A binder at this site on a bacterial tRNA-specific adenosine deaminase has to satisfy a mixed surface. Helices present hydrophobic side chains beside arginines, while neighboring loops offer acidic groups and exposed backbone. Covering the nonpolar parts is favorable, but any polar group buried along the way needs a partner to replace its water.

Target sequence: MDDMYWMEQALEQARRAQAVGEVPVGAVLVADSRVIGTGRNAPVSTRDPTAHAEIGALRSAADARGNYRLPGTVLYVTVEPCTMCVGAIVHARVARVVFGAAEPKAGASDLFADARYNHRVAVTGGVLAEECGALLSAFFRSRRGSV

The starting binder is a nanobody (VHH): QVQLVESGGGLVQAGGSLRLSCAASGNISSNYEMGWYRQTPGSQRELVATILMSPYGKAGNTNYVDSVKGRFTISGDNAKNTVYLQMSSLKPEDTAVYYCNLMILYYRGAGYDDYWGQGTQVTVSS

This is the structural model for those sequences.
């Protein structure tokens, strides 16, 4: 299974967020060729400012394993992680993060290299970036209404 | 503040071609979509073509209304924050005011910002 295969799974989670009116960001956490956690963006419906797709995937996996540390895992997320999610990913000891569309304003994937962290996360961006970006573009166009 | 400057409209015979340009001024540090909408009197603006822009990369996904597919091509120059619409095989029904649009997308934030040009007339005579 390659990175595109797993990013398609994250995209399915993003479509589920879209279906309930949330900005369509999705994530899956993978270990041993299996999805062990899933998450989708839900801050509006849950009234939780931390309810990003990455946080949902980490919580789902950590609950299933009975441990907040998730070494040897790969997190796939459809949009570049923000500063909050970078911190969470590092604390969970995730081995690698793969993201789709870049987020020049709020994205913080460069922080994974910050010297304050005592755990290194390998970073790959741009996987299915066009598909991830197209979903977001379509969502915002649908929210604009008549012009 | 973002301001849009359109150019390239005019009068052309059916079967002819025109190229529209739209340059965005201002500092855009976010993902954004640029595109063209058109309007005839008494109607709402109709999407013609859009392209997803990145401040640090290549222009991306395009969308077209069905009536222009194969005849119109949208392209972008990210370095100049400029979008072009190459219109070929023009028909009288393409006659409209063409408006440039820029929509700033906040993937991790709330909503979007929306900017419009003043419009440029395209008239296709039979």
């Amino acid at each position: 299974m390659d990175d595109m295969y797993w990013m398609e799974q994250a995209l399915e989670q993003a479509r589920r967020a879209q279906a309930v009116g949330e900005v369509p960001v999705g994530a899956v956490l993978v270990a041993d060729s299996r999805v062990i956690g899933t998450g989708r963006n839900a801050p509006v419906s849950t009234r939780d400012p931390t309810a990003h797709a990455e946080i949902g995937a980490l919580r789902s996996a950590a609950d299933a394993r009975g441990n907040y540390r998730l070494p040897g895992t790969v997190l796939y997320v459809t949009v570049e992680p923000c500063t909050m999610c970078v911190g969470a990913i590092v604390h969970a000891r995730v081995a690698r993060v793969v993201f789709g569309a870049a987020e020049p304003k709020a994205g913080a994937s460069d922080l994974f290299a910050d010297a304050r962290y005592n755990h290194r996360v390998a970073v790959t961006g741009g996987v299915l970036a066009e598909e991830c970006g197209a979903l977001l573009s379509a969502f915002f166009r649908s929210r604009r209404g008549s012009v | 503040q973002v301001q849009l400057v359109e150019s390239g409209g005019g009068l052309v015979q059916a079967g002819g071609s025109l190229r529209l340009s739209c340059a965005a001024s201002g500092n855009i540090s976010s993902n954004y979509e640029m595109g063209w909408y058109r309007q005839t009197p008494g109607s709402q603006r109709e999407l013609v073509a859009t392209i997803l822009m990145s401040p640090y990369g290549k222009a991306g996904n395009t969308n077209y209304v069905d009536s222009v597919k194969g005849r119109f091509t949208i392209s972008g120059d990210n370095a100049k924050n400029t979008v072009y619409l190459q219109m070929s095989s023009l028909k009288p029904e393409d006659t409209a005011v063409y408006y440039c649009n820029l929509m700033i997308l906040y993937y991790r934030g709330a909503g979007y910002d929306d900017y419009w040009g003043q419009g440029t007339q395209v008239t296709v005579s039979s």

Both chains are numbered sequentially, without an antibody numbering scheme. All structures and effects on binding here come from computation, not experiment. Each design makes swaps in the binder and is compared with the template, the best design so far.

## Design 1: L52P, D114E

Combining L52P in CDR2 with D114E in CDR3 ranks far worse than the starting template. In the template, L52 rests on target G133 and D114 forms a salt bridge with target R144. The variant cannot be placed reliably. Proline may distort the strand leading into CDR2, but neither swap is tested alone.

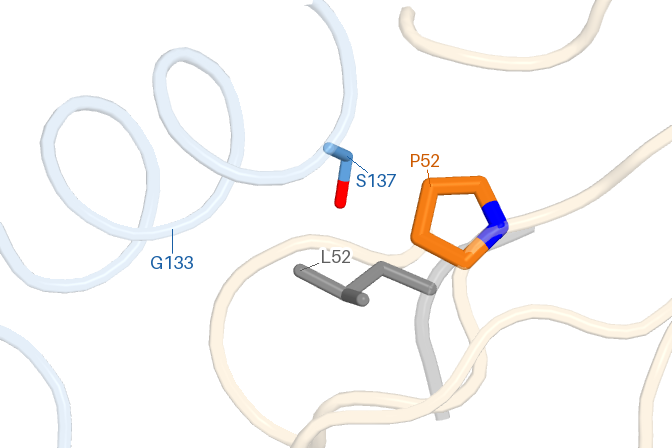
Binder swap L52P near target G133 and S137, with the old side chain gray, the new one orange and target residues blue. In every panel, a dashed line is a polar contact in that particular model; the text follows the consensus of the predictions, so the two can differ.

## Design 2: L105I, Y107F

The CDR3 swaps L105I and Y107F leave the ranking about level, so the template stays. I105 covers target S137 and F140 as leucine does. F107 keeps the tyrosine's contacts with target V79, A101, E103 and L136 and adds G133, but loses the backbone hydrogen bond to E103. The tyrosine hydroxyl looks dispensable.

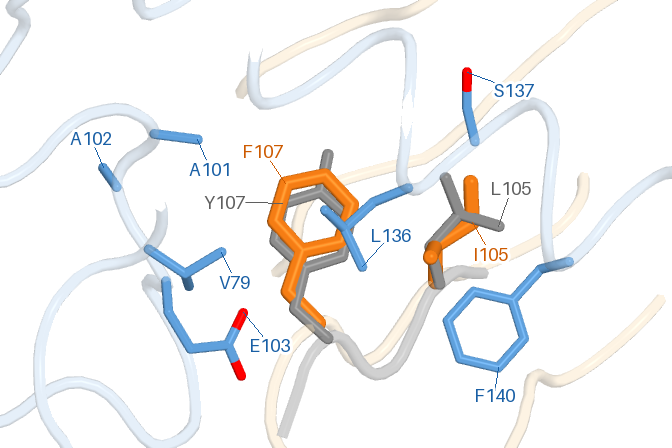
Y107F and L105I beside target V79, E103, L136, S137 and F140.

## Design 3: P55V, Y107F

With P55V in CDR2 alongside Y107F, the design comes out ahead in the prediction and becomes the template. P55 lies against target P104, whereas V55 reaches target A101, A129 and G133 and makes a backbone hydrogen bond with A102. Replacing proline frees a backbone NH and loosens the loop, which may allow this fit. F107 again adds target G133, this time keeping its bond to E103.

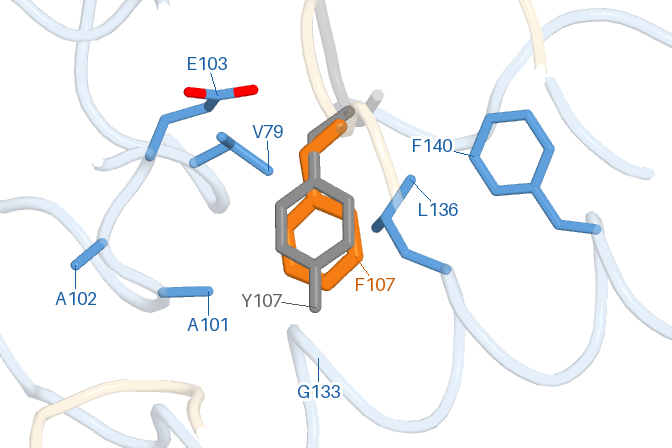
Y107F among target V79, A101, E103, G133 and L136.

## Design 4: N31Q, Y112I

N31Q in CDR1 and Y112I in CDR3 are together far inferior by the score. Template N31 hydrogen-bonds to the backbone of target A102, and Y112 lies against target F140 and R144. No dependable model of the complex emerges. A longer amide or the loss of a broad ring could each upset the fit.

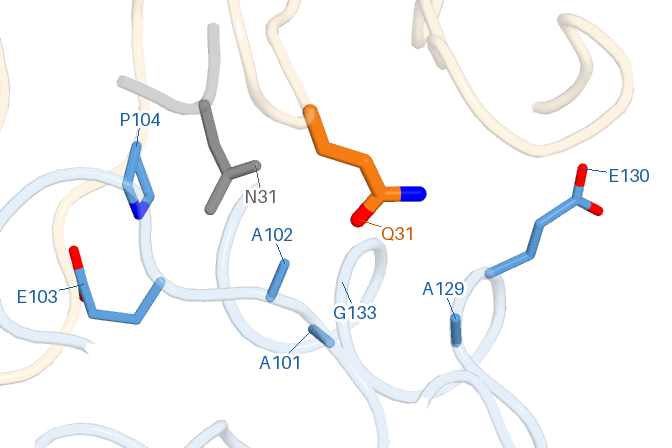
N31Q near target A102, E103 and P104.

## Design 5: S29T, Y56L, R108Q

This design carries S29T in CDR1, Y56L in CDR2 and R108Q in CDR3, and it ranks worse. R108 forms a salt bridge with target E54 and hydrogen-bonds to target H52 and the backbone of V79 and E80. Shorter, neutral glutamine keeps the E80 bond but loses the rest of that network, a plausible cost. L56 also gives up the tyrosine's packing on target F99, G125 and G126, while position 29 stays peripheral.

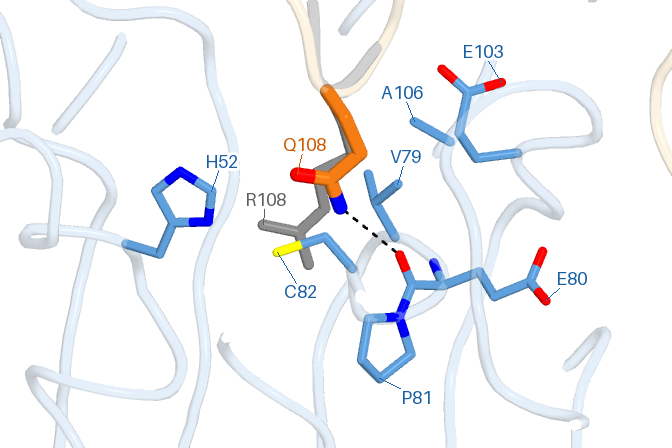
R108Q with target H52, V79, E80 and E103.

## Design 6: V55I, M103S

Swapping V55I in CDR2 and M103S in CDR3 is expected to hurt badly. I55 makes no consistent target contact, losing both the valine's packing and its backbone bond. M103 spans target R141 and R144, while serine reaches only R144. Its new hydrogen bond there may be poor compensation for methionine's nonpolar cover along the arginine stems.

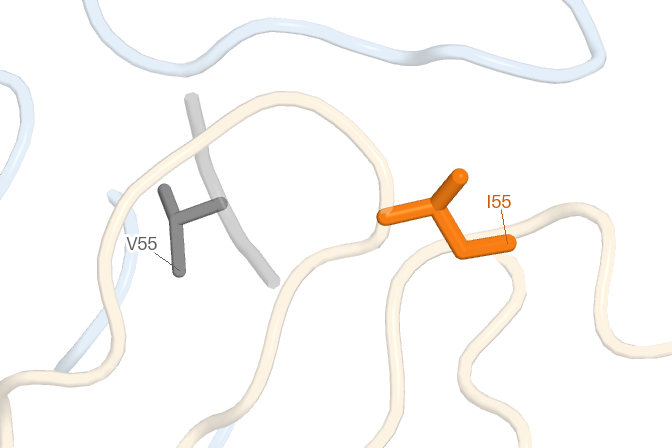
V55I, with the old binder laid onto the new pose and no target residue near enough to draw.

## Design 7: S30Y, T50D

S30Y in CDR1 with T50D in CDR2 falls far behind in the prediction. In the template, S30 only grazes target P104 and K105, and T50 only grazes target R141. The variant's placement is too uncertain to interpret, and those faint contacts do not explain the drop.

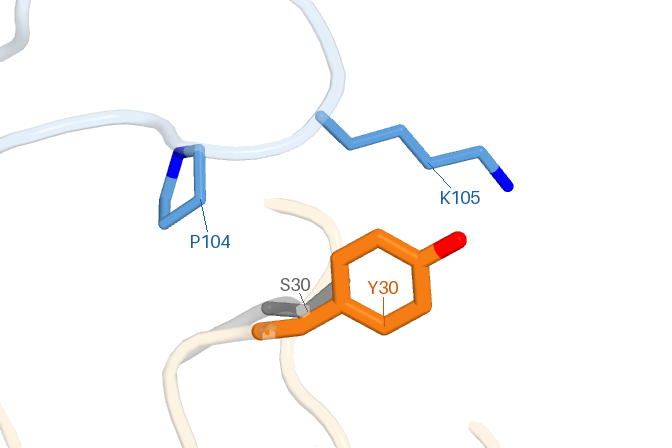
S30Y near target P104 and K105.

## Design 8: N101Y, M103Y, Y112R

The CDR3 swaps N101Y, M103Y and Y112R rank far worse as a set. All the original residues meet target R144, N101 by a hydrogen bond and the others by packing. The variant has no trustworthy binding geometry. The added rings may crowd this spot, and R112 would put positive charge beside the target's arginines.

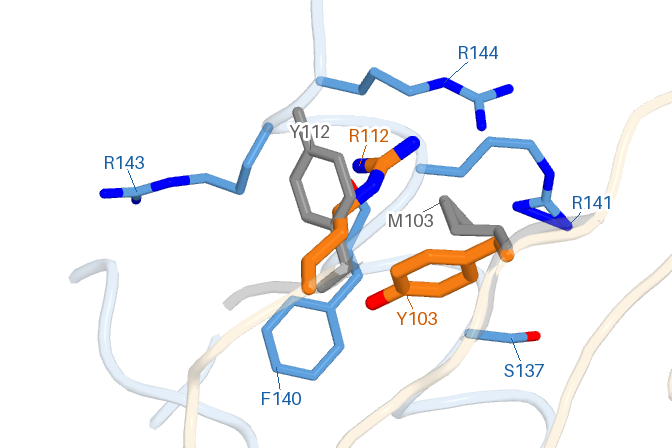
M103Y and Y112R laid onto the earlier design's pose, near target F140, R141 and R144.

## Design 9: S54L, G109L

Introducing S54L in CDR2 and G109L in CDR3 gives a design that is superior by the score, and both swaps enter the template. Neither original residue holds a lasting target contact. L54 now leans on target A129 and E130, and L109 on target K105 and A106. Even charged side chains have nonpolar stems for leucine to cover, so the added packing probably outweighs V55 losing its backbone bond to target A102.

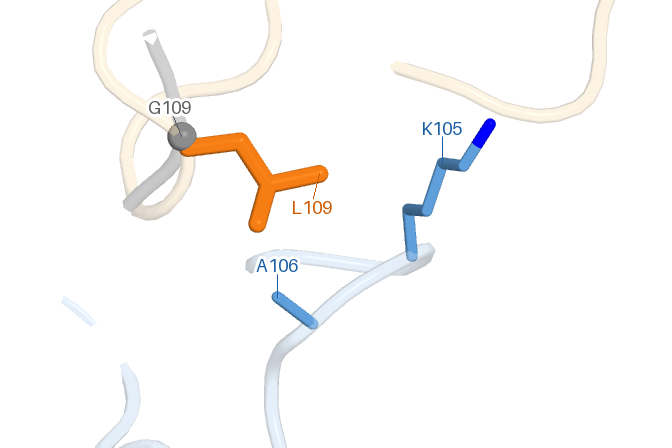
G109L beside target K105 and A106.

## Design 10: R108H, L109I

The adjacent CDR3 swaps R108H and L109I come out far behind in the prediction. Like glutamine, histidine keeps the bond to target E80 but loses the links to H52, E54 and the V79 backbone. It is shorter than arginine and usually uncharged. I109, which branches closer to its backbone than leucine, lets go of target K105 and A106. Both losses may contribute.

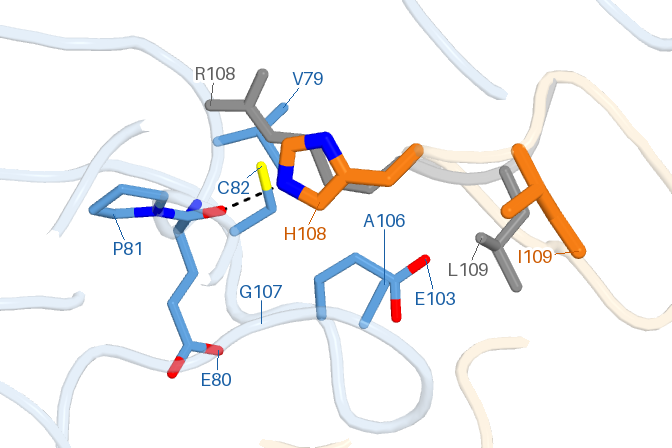
R108H and L109I near target V79, E80, C82, E103 and A106.

## Design 11: L52I, D114E

Pairing L52I in CDR2 with D114E in CDR3 is expected to hurt. I52 retains the leucine's contacts with target A134 and S137 but loses G133. E114 preserves the salt bridge to target R144, yet framework residues Y37, R45 and W116 all come off target V147. The longer acid might displace the target's tail, though its effect is not isolated.

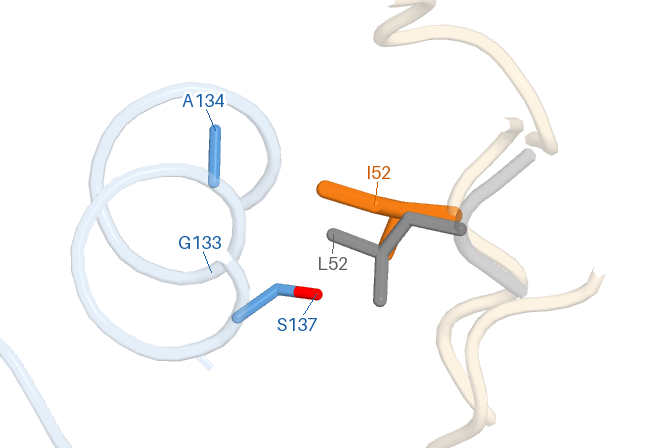
L52I against target G133, A134 and S137.

## Design 12: M53Y, A110G, G111D

M53Y in CDR2, with A110G and G111D in CDR3, ranks about even with the template and is not kept. Position 53 stays off the target. Before and after, position 110 just brushes target V23 and F140, and position 111 brushes F140. Such marginal positions seem to tolerate changes in size or charge.

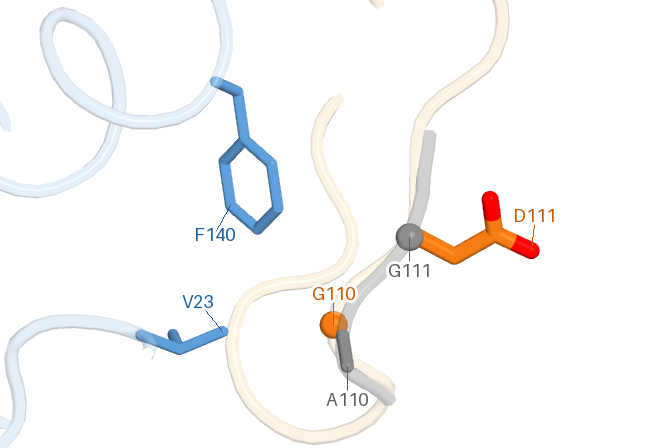
A110G and G111D near target V23 and F140.

## Design 13: T50E, Y106S, G111N

Together, T50E in CDR2 and the CDR3 swaps Y106S and G111N are inferior by the score. E50 gains a salt bridge with target R141, and S106 trades the tyrosine's packing on target K105 for a hydrogen bond. N111 remains marginal, while binder D114 loses its packing on target R144. The new polar pairs must compete with water and may not repay the lost packing.

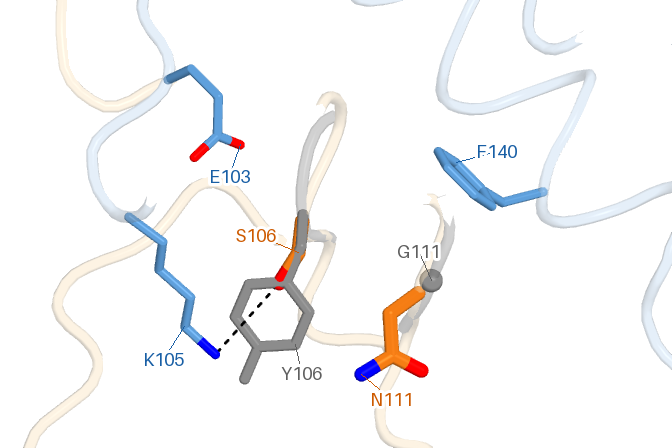
Y106S and G111N with target E103, K105 and F140.

## Design 14: V55Y, L105F, G111E

A design with V55Y in CDR2 and L105F and G111E in CDR3 ranks better, and all the swaps join the template. Their partners are unchanged: target P104 for position 55, S137 and F140 for 105, and a light touch on F140 for 111. Binder F107 now also reaches target F140. Flat rings may cover the proline and phenylalanine more fully, though no single swap can be credited.

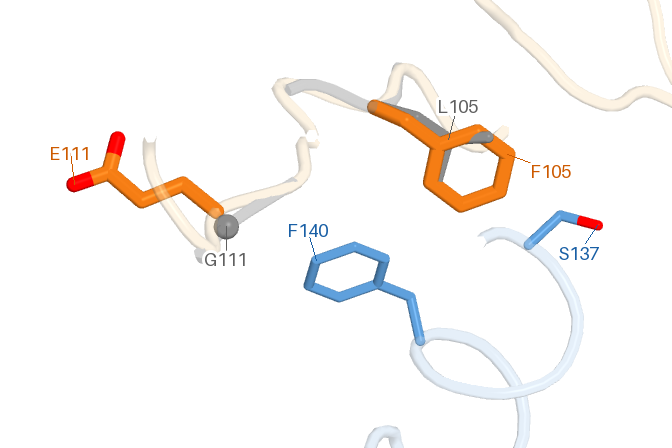
L105F and G111E beside target S137 and F140.

## Design 15: L52F, F105L, F107L

L52F in CDR2, combined with F105L and F107L in CDR3, is far inferior by the score. Positions 52 and 105 keep their target partners. L107 still meets target V79 and L136 but no longer reaches G133 or F140. Removing both CDR3 rings plausibly leaves this hydrophobic patch underfilled, and the bulkier F52 could add strain.

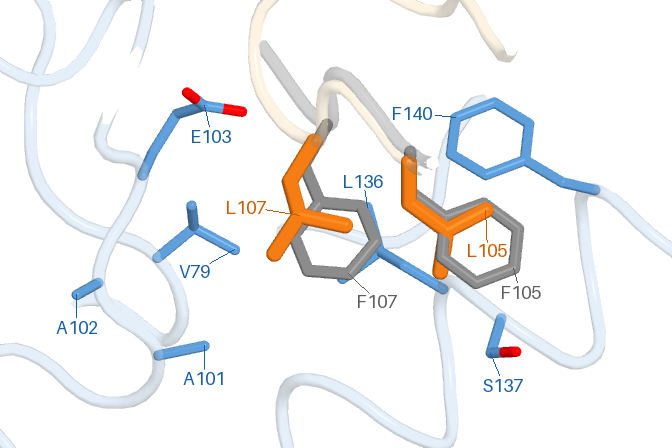
F107L and F105L near target V79, L136, S137 and F140.

## Design 16: S29R, Y55F, L109F

The prediction hardly moves with S29R in CDR1, Y55F in CDR2 and L109F in CDR3, so the template stands. R29, like serine, only skims target P104. F55 packs on that proline as tyrosine does, suggesting the hydroxyl matters little. F109 takes over the leucine's contacts with target K105 and A106.

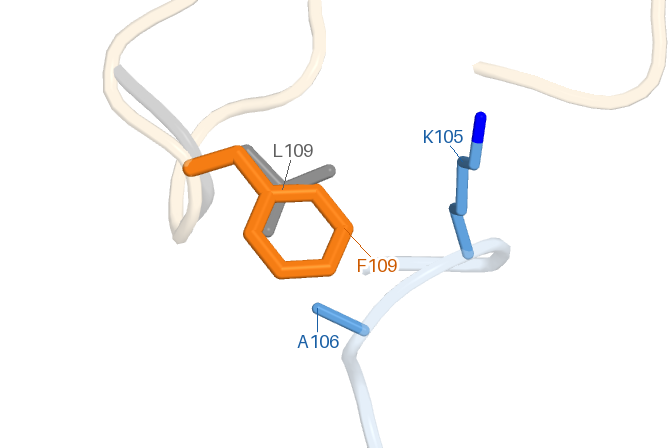
L109F beside target K105 and A106.

## Design 17: N31Q, E33D

Making N31Q and E33D in CDR1 is expected to hurt severely. Q31 still bonds to the backbone of target A102, and D33 still pairs with target R141. Elsewhere, binder L54, F107 and Y112 lose target A129, G133 and F140, respectively. Keeping the same polar bonds with side chains of different length may shift the binder away from its packing.

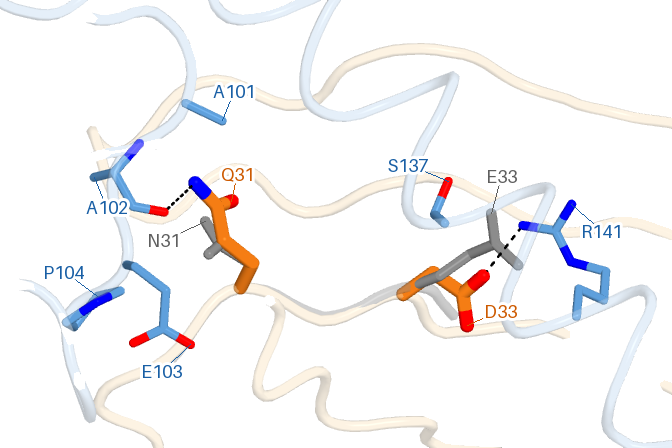
N31Q and E33D near target A102, P104, S137 and R141.

## Design 18: S29G, Y56R, F105S

S29G in CDR1, Y56R in CDR2 and F105S in CDR3 together rank far worse. G29 drops a faint contact with target P104, and R56 loses the tyrosine's packing on target A102. S105 still touches target F140 but loses S137. A small polar side chain probably leaves much of this helix face uncovered.

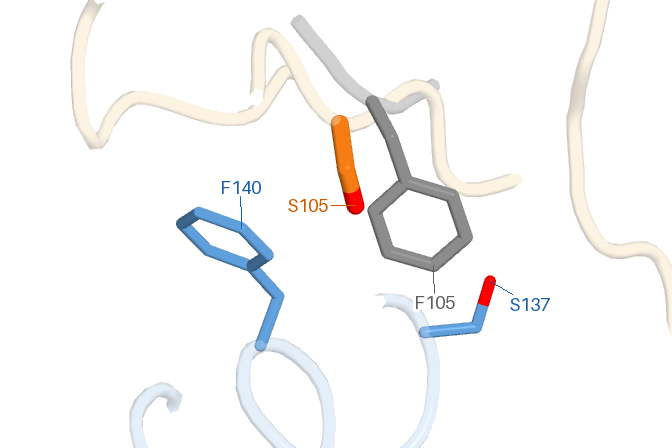
F105S beside target S137 and F140.

## What the predictions favor

Design 14 is the best overall, ranking far better than the start with a confidently predicted interface. It carries S54L, P55Y, L105F, Y107F, G109L and G111E.

Final sequence: QVQLVESGGGLVQAGGSLRLSCAASGNISSNYEMGWYRQTPGSQRELVATILMLYYGKAGNTNYVDSVKGRFTISGDNAKNTVYLQMSSLKPEDTAVYYCNLMIFYFRLAEYDDYWGQGTQVTVSS

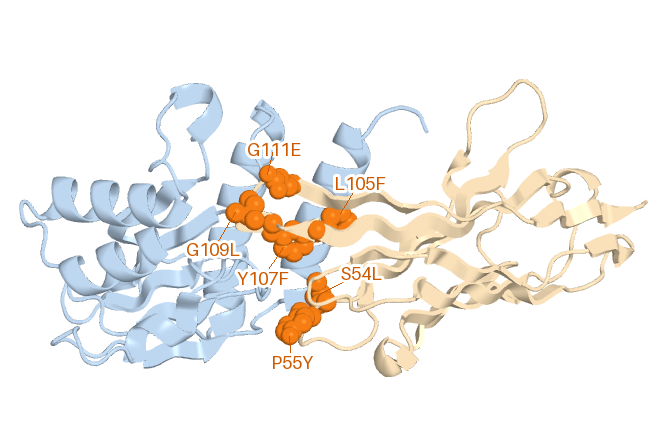
The final complex, with the target pale blue, the binder pale orange and side chains that differ from the start as orange spheres.

Because the swaps come in groups, preferences at single positions are inferences. The predictions favor a long cation, R108, reaching target E54, H52 and the backbone of V79 and E80. Beside it they favor aromatic rings at binder 105 and 107 over target V79, L136, S137 and F140. Further cover comes from leucines at binder 52 and 54 along the target helix from A129 to S137, a ring at 55 on target P104, and leucine or phenylalanine at 109 on target K105 and A106.

Target R141 and R144 appear to want both charge partners, binder E33 and D114, and packing from binder M103 and Y112. Binder N31 and N101 supply hydrogen bonds to target A102 and R144. Binder positions 29, 53, 110 and 111 look more permissive.

The predictions argue against shortening R108, replacing packing side chains with serine, and crowding or adding positive charge around target R144. Even conservative length changes at binder 31, 33 and 114 appear only in designs that rank worse, including some that keep the original hydrogen bond or salt bridge.